Q: The target is a prolyl-tRNA synthetase associated domain-containing protein from Bacillales, possibly just one domain of it.

Target sequence: MDKDKKVYYTLEQLDIDYTVQQHEAVFTSEDVKAITPAIKGMHCKNLFLRNKKGDVHYLAVLPDTKNLNLKELSKTIDSTNLSFASPGRLNKYLKVEPGSVSIFSLINDDDTNVKLIIDRDILECNVINFHPNINTATISLPIDGFYKYIKTLNNDITYIS

Starting minibinder: LPPGYEIVVTVFRAGGKLNLLIEVFRDGRRVNFLLVPDPHEANAEDAEVVQTIADDLLEEAQQ

This is the structural model for those sequences.
Amino acid sequence: MDKDKKVYYTLEQLDIDYTVQQHEAVFTSEDVKAITPAIKGMHCKNLFLRNKKGDVHYLAVLPDTKNLNLKELSKTIDSTNLSFASPGRLNKYLKVEPGSVSIFSLINDDDTNVKLIIDRDILECNVINFHPNINTATISLPIDGFYKYIKTLNNDITYIS
Amino acid sequence: LPPGYEIVVTVFRAGGKLNLLIEVFRDGRRVNFLLVPDPHEANAEDAEVVQTIADDLLEEAQQ
């Protein structure tokens, strides 16, 4: 099944309302700004991280306008030094390409290897936006739909400020 | 480094943002890379962070 179609299927099975917009590939925060006028709501950074040993992996989700400090985050979650996980690790655990990481990548984490970190600031919205595991589309869904999706995950979830 | 391998770390501006590109070459051909956009926001320019990424990219390229 195509990477994005698995996301749509999951949302349909959960009876979650959503819309999809197609666009040029998005790689950076500046690219997100190019689509923001046309796509309203909360836009997020989705960062795939690993601890120093490389045996624990995290998906950190925060507002795209906010900076994440790896040293501060490691202290907050009581982890050893954090770094960005390589494309090989991303493919192994989440089955997506670096530019396409999203909250929906956890659909591919069958063994719940990845710990989810949510910045509470992303919840201060009516509509939230994520890639459907491809970087040429954006899913918009109501925040209640986001909560419904999150409730289906068995991954460890930590909320931070 | 294993024979024939080269690691190149590049910091550059594109679209008004700083970017960090870490590349692994074998015999002059790029075989792995990671682009970290806006590295300042995550302290990704830290030498230990860069080294960790580079080690992973190199290990993967040899598989």
């Amino acid at each position: 099944m195509d990477k994005d179609k698995k996301v749509y299927y999951t949302l349909e099975q959960l009876d979650i309302d959503y819309t999809v917009q197609q666009h040029e590939a998005v790689f950076t925060s500046e690219d997100v700004k190019a689509i923001t006028p046309a796509i309203k709501g909360m836009h997020c950074k989705n960062l795939f991280l690993r601890n120093k040993k490389g045996d624990v992996h995290y998906l950190a989700v925060l507002p795209d306008t906010k900076n994440l400090n790896l040293k501060e985050l490691s202290k907050t979650i009581d982890s050893t030094n954090l770094s960005f996980a390589s494309p090989g690790r991303l493919n192994k655990y989440l089955k997506v390409e670096p530019g396409s990481v999203s909250i929906f990548s956890l659909i591919n984490d069958d063994d719940t290897n990845v710990k989810l970190i949510i910045d509470r600031d992303i919840l201060e919205c009516n509509v939230i936006n994520f890639h459907p595991n491809i970087n040429t589309a954006t899913i918009s869904l109501p925040i209640d739909g986001f909560y419904k999706y999150i409730k289906t995950l068995n991954n460890d979830i930590t909320y931070i400020s | 480094l294993p024979p024939g391998y080269e690691i190149v770390v590049t910091v550059f501006r594109a679209g008004g943002k700083l970017n960090l590109l870490i590349e692994v070459f074998r015999d002059g051909r790029r075989v792995n890379f990671l682009l970290v956009p806006d590295p300042h926001e995550a302290n990704a320019e830290d030498a230990e962070v860069v080294q960790t990424i580079a080690d992973d990219l190199l290990e993967e390229a040899q598989q």

A: Every structure and every effect on binding described here comes from computation, not from measurement.

Q: What does p.Thr52Ser do? Thr52, in the binder's second helix, rests against the target's Arg50 and Ser83.

A: The change is predicted to be harmful, and the variant has no reliable placement on the target. Serine lacks threonine's methyl group, which probably helps fill this spot.

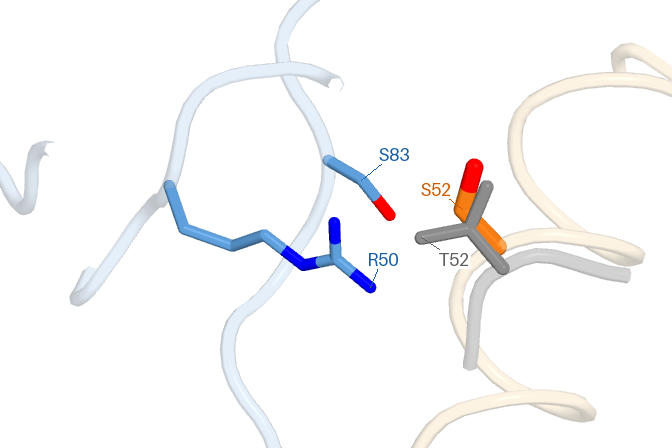
Binder change p.Thr52Ser beside target Arg50 and Ser83, with the old side chain gray, the new one orange and target residues blue. The close-ups each come from a single predicted structure, whose polar contacts are dashed; the discussion ignores those that don't recur across predictions.

Q: And p.Asp56Gln, a turn further along? Asp56 forms salt bridges with target Arg50 and Arg89 and lies against Ser86 and Arg89.

A: Predicted binding is sharply reduced, with no dependable binding arrangement. Glutamine is neutral and longer, and these arginines likely need a negative charge at aspartate's reach.

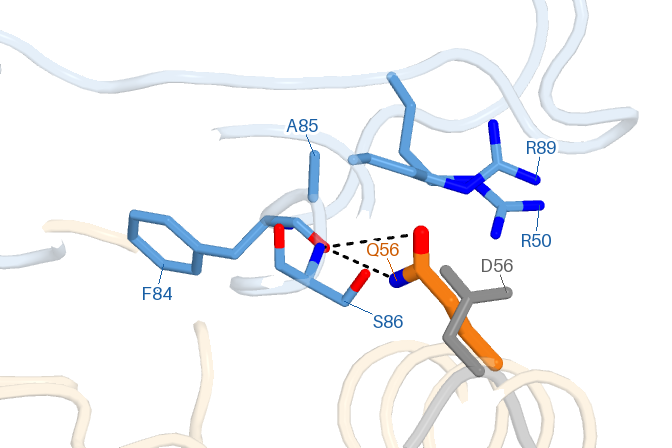
The p.Asp56Gln change with target Arg50, Ser86 and Arg89.

Q: In the same helix, Glu48 pairs with target Lys52 and hydrogen-bonds to Asn81. How does p.Glu48Lys fare?

A: It is computed to be unfavorable, and its position on the target is uncertain. Reversing the charge presumably turns attraction to Lys52 into repulsion.

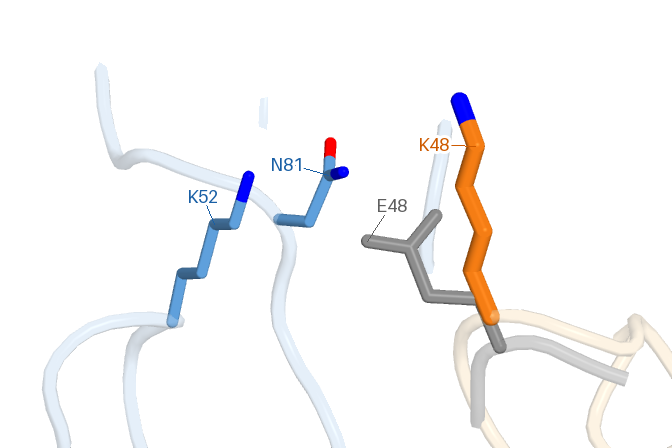
The p.Glu48Lys change with target Lys52 and Asn81.

Q: What about p.Thr10Arg? Thr10, in the binder's first strand, has no lasting contact with the target.

A: This is predicted to be helpful, and the variant becomes the running best. Arg10 makes no steady contact either, so the contacts do not explain the gain.

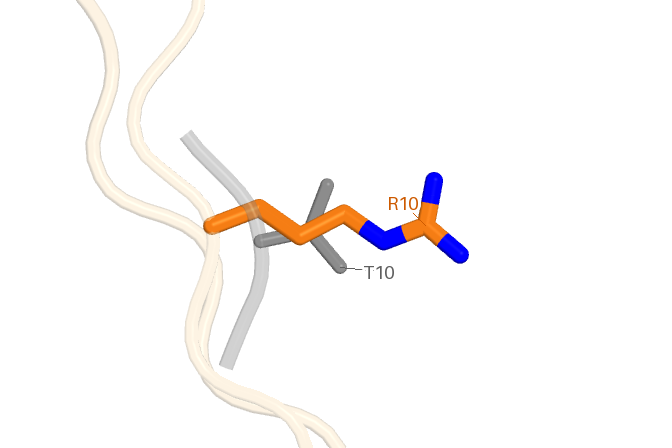
The p.Thr10Arg change, with no target residue near enough to draw.

Q: With Arg10 carried forward, what comes of p.Leu34Asn? Leu34, in the third strand, sits against target Pro87.

A: It is predicted to be damaging. Asn34 hydrogen-bonds to the backbone of target Phe84, and the binder shifts. Its Phe33 now meets Pro87, Asp56 presses on Arg50, and Glu60 pairs with Arg89. However, the hydrogen bonds from binder Glu48 to Asn81 and from the Val49 backbone to Ser83 disappear, as does Thr52's packing on Arg50. Leucine's fit against the proline may hold the second helix in register.

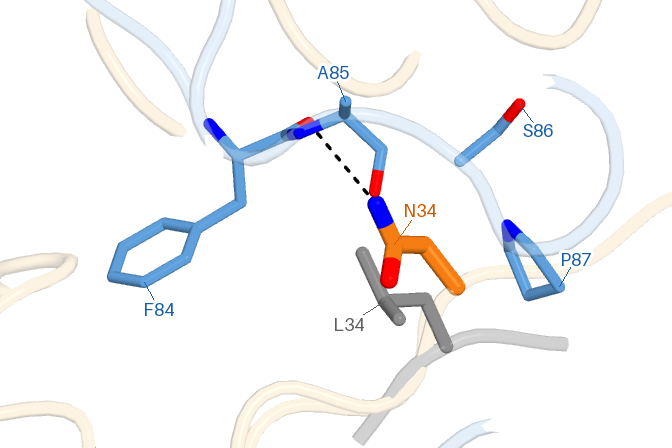
The p.Leu34Asn change with target Phe84 and Pro87.

Q: Glu60, in the binder's second helix, hydrogen-bonds to target Ser86 and to the backbone of Gly88, which it also touches. What happens with p.Glu60Ile?

A: The change is computed to be strongly unfavorable, and no trustworthy complex emerges. An isoleucine side chain cannot accept hydrogen bonds, which is the likely problem.

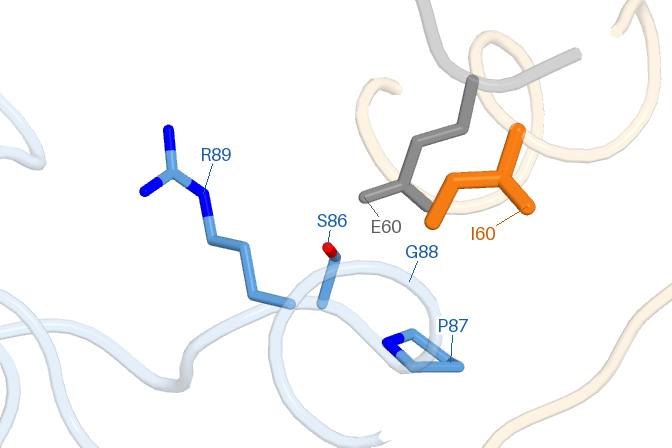
The p.Glu60Ile change with target Ser86 through Arg89.

Q: And p.Glu60Leu, replacing that same partner of Ser86 and Gly88?

A: Predicted binding is again greatly reduced, with the binder's placement unresolved. Moving the branch point makes no evident difference, suggesting that hydrocarbon cannot stand in for the carboxylate.

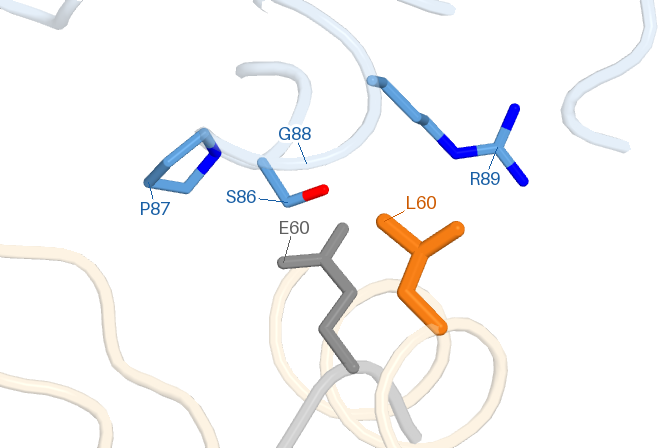
The p.Glu60Leu change with target Ser86 through Arg89.

Q: How about p.Asp56Glu, where the binder's aspartate bridges target Arg50 and Arg89?

A: It is predicted to be very harmful and yields no convincing docked structure. The charge is preserved, so the extra methylene probably puts the carboxylate out of position between the arginines.

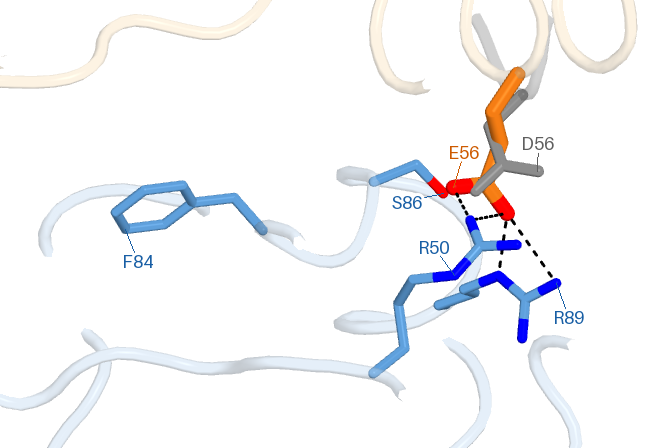
The p.Asp56Glu change with target Arg50, Ser86 and Arg89.

Q: Next door, binder Leu57 leans on target Pro87. What is the effect of p.Leu57Phe?

A: This is predicted to be severely damaging, and where the variant would sit is unclear. Aromatic rings often stack well on proline, but this one may be too bulky for the space.

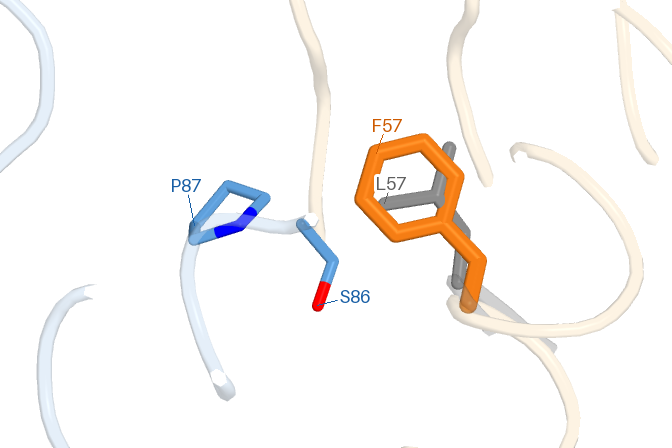
The p.Leu57Phe change with target Ser86 and Pro87.

Q: Binder Leu34 touches that proline too. What does p.Leu34Ile give?

A: Predicted binding is reduced. Ile34 still reaches Pro87, but the backbone hydrogen bond from binder Val49 to target Ser83 is lost, as it is with asparagine. Leucine's particular shape seems to matter beyond its hydrophobicity.

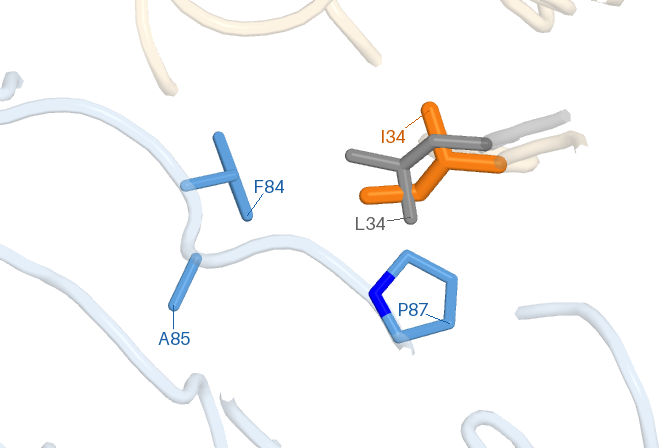
The p.Leu34Ile change with target Phe84, Ala85 and Pro87.

Q: What about p.Glu60Ser, at the binder position that hydrogen-bonds to target Ser86 and Gly88?

A: It is computed to be highly unfavorable, with no credible bound arrangement. Serine is polar but short and uncharged. Together with isoleucine and leucine, it suggests that the site needs glutamate's reach, its charge, or both.

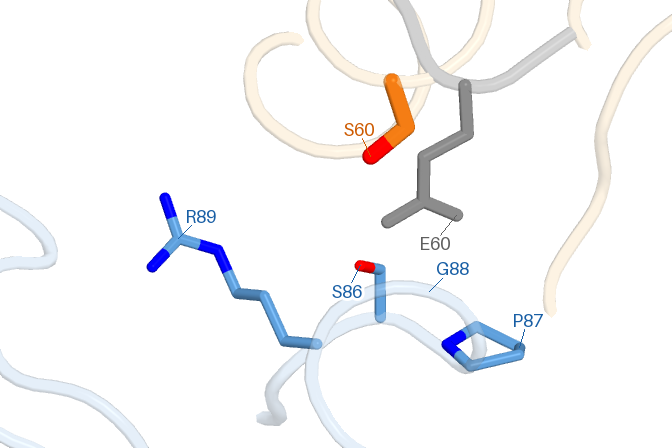
The p.Glu60Ser change with target Ser86 through Arg89.

Q: How does p.Thr52Ser fare now that the binder carries Arg10? The threonine still rests on target Arg50 and Ser83.

A: Once more it is predicted to be harmful. This time the variant can be placed, and Ser52 only grazes those residues, supporting the idea that the methyl group supplies useful packing.

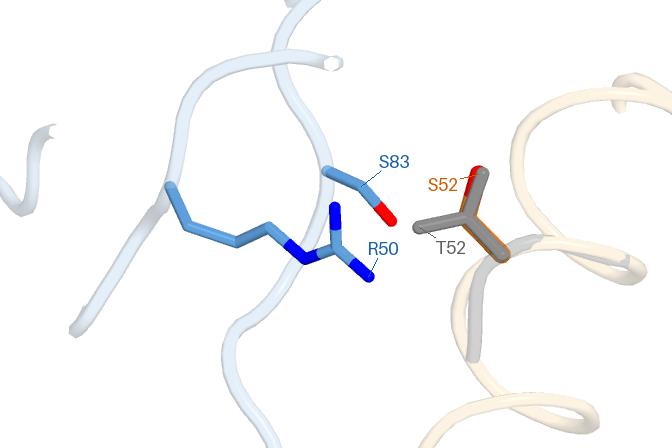
The p.Thr52Ser change with target Arg50 and Ser83.

Q: In the running best, Glu41 of the first helix lies against target Asn67. What does p.Glu41Arg do?

A: Predicted binding is essentially unchanged, and the change is not kept. Arg41 hardly meets Asn67, while binder Asn43 gains packing on target Asn69. Charge at position 41 appears to matter little.

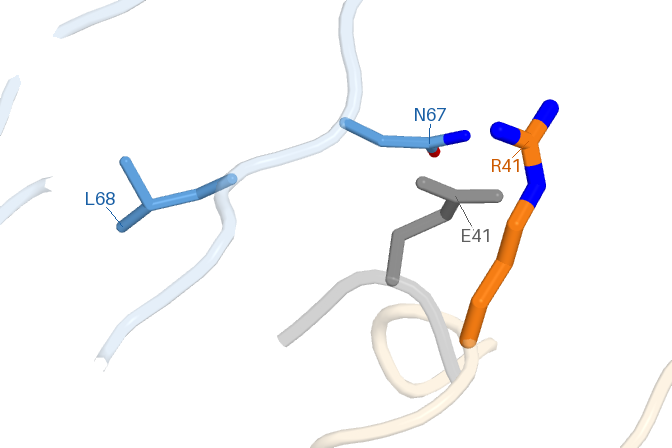
The p.Glu41Arg change with target Asn67 and Leu68.

Q: And p.Asp56Trp, replacing the binder's salt-bridge partner for target Arg50 and Arg89?

A: It is predicted to be heavily damaging, and the complex cannot be modelled with confidence. Tryptophan removes the charge and adds a large ring. All the replacements here point to a need for a compact acidic side chain.

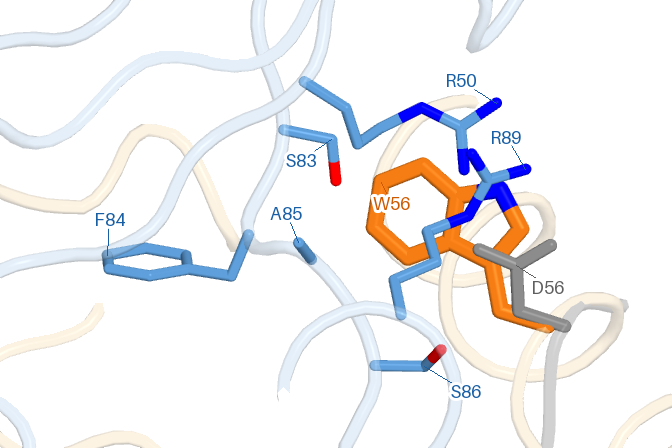
The p.Asp56Trp variant laid onto the earlier design's pose, with target Arg50, Ser86 and Arg89.

Q: Val36, in the binder's third strand, contacts target Phe84. What follows from p.Val36Met?

A: The change is computed to be unfavorable. Met36 still contacts Phe84, so the contacts offer no clear reason. Valine's rigidity and preference for strands may suit the position better than a long, flexible chain.

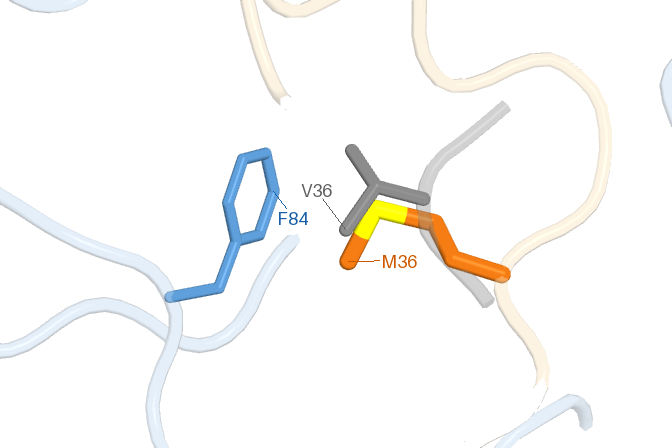
The p.Val36Met change with target Phe84.

Q: What about p.Asn19His? Asn19, in the binder's second strand, makes no persistent contact with the target.

A: Predicted binding is greatly improved, making this the running best. His19 has no steady contact itself. Elsewhere, binder Asp38 settles against target Lys45 and binder His40 against Leu68 and Asn69, while Glu41 leaves Asn67. The histidine may act indirectly, by altering how the loop after the third strand sits.

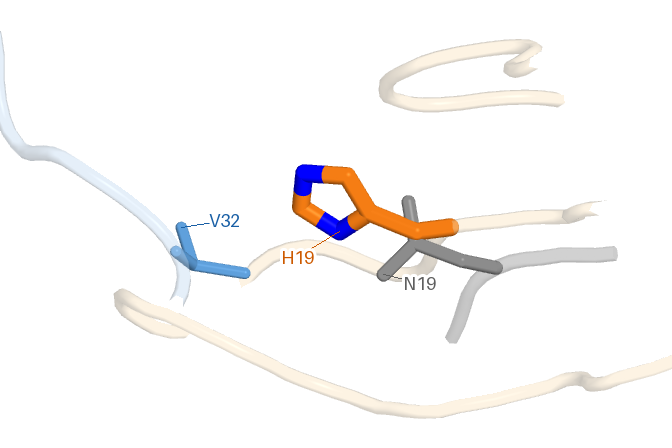
The p.Asn19His change with target Val32.

Q: With Arg10 and His19 in place, that loop's Asp38 meets target Lys45 through packing, a salt bridge and a backbone hydrogen bond. How does p.Asp38Leu fare?

A: It is predicted to be very harmful. Leu38 lies on target Phe84 instead. Binder Pro39 picks up Lys45 and Leu47, and binder Lys17 pairs with target Asp64. These new contacts apparently cannot make up for losing the acidic partner of Lys45.

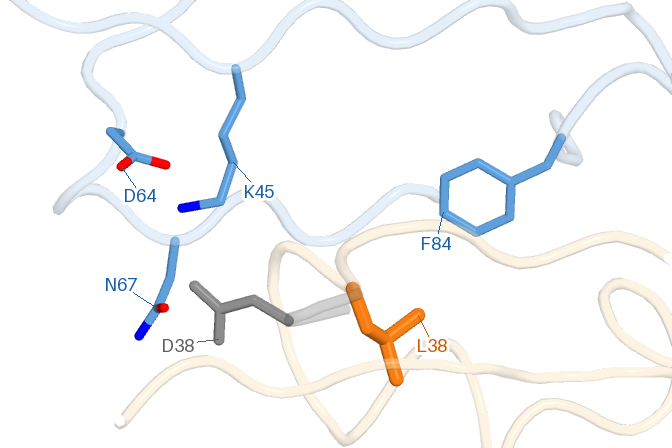
The p.Asp38Leu change with target Lys45, Asp64, Asn67 and Phe84.

Q: And p.Ala14Gly? Ala14, in the binder's first strand, has no stable target contact.

A: This is predicted to be tolerated, with no real gain, so alanine stays. Gly14 forms a backbone hydrogen bond to target Ser29, whose benefit may be offset by glycine's flexibility.

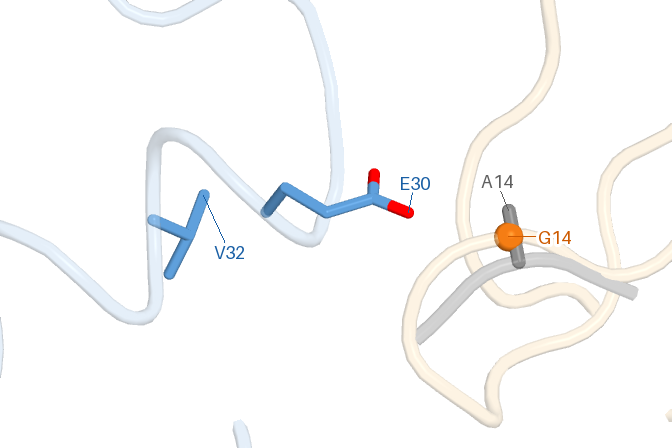
The p.Ala14Gly change with target Glu30 and Val32.

Q: Binder Pro39, in the loop, only brushes target Asn67 and Phe84. What does p.Pro39Ile do?

A: It is predicted to be advantageous and becomes the running best. Ile39 packs against Phe84, probably covering more of the aromatic ring than proline can, while Asp38 keeps its salt bridge with target Lys45.

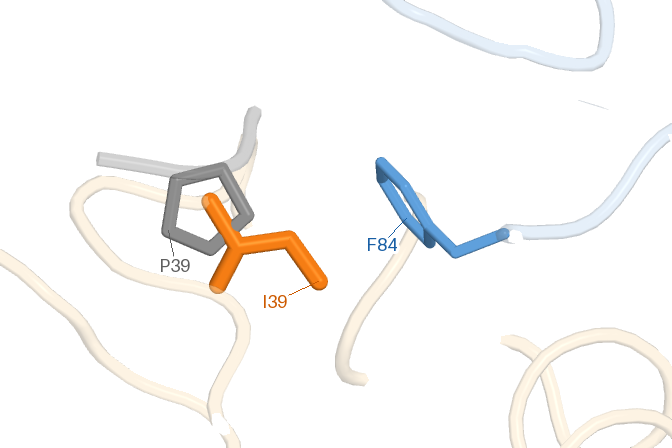
The p.Pro39Ile change with target Phe84.

Q: Which design is best overall?

A: The one carrying p.Thr10Arg + p.Asn19His + p.Pro39Ile. Its predicted binding is much improved over the start, and its interface is modelled with confidence.

Final sequence: LPPGYEIVVRVFRAGGKLHLLIEVFRDGRRVNFLLVPDIHEANAEDAEVVQTIADDLLEEAQQ

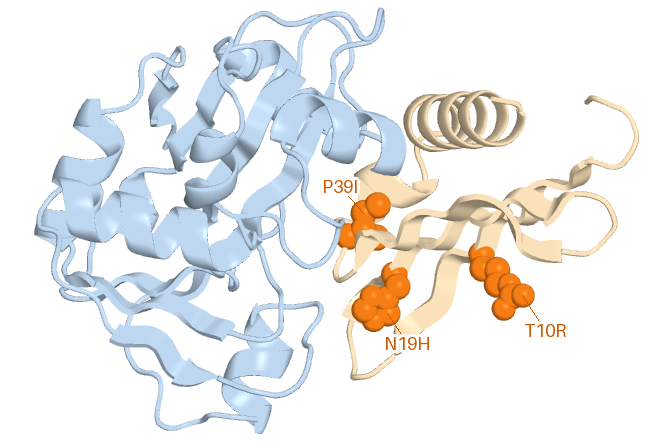
The whole final complex, with the target pale blue, the binder pale orange and the side chains that differ from the start as orange spheres.

Q: What does this target want from a binder?

A: The predictions favor a snug hydrophobic patch ringed by well-placed acids. Binder Val36, Ile39, Val49 and Ile53 cover target Phe84, while Leu34 and Leu57 meet Pro87. Thr52 fills the space beside target Arg50 and Ser83.

Among the binder's acids, Asp56 bridges target Arg50 and Arg89, Glu60 hydrogen-bonds to Ser86 and Gly88, Asp38 pairs with Lys45, and Glu48 engages Lys52 and Asn81. Binder Asp46 also pairs with Lys71, and His40 and Asn43 line the target's stretch from Asn67 to Leu70, though none of these three is varied. Arg10 and especially His19 are favored without steady contacts of their own, whereas binder positions 14 and 41 accept the replacements tried.

The predictions argue against removing the acids at binder positions 38, 56 and 60, reversing the charge at 48, or lengthening Asp56 even by one carbon. They also disfavor trimming Thr52 and reshaping Leu34, Val36 or Leu57. Added hydrophobic packing is favored at position 39, where it improves on a marginal contact and leaves the salt bridges intact.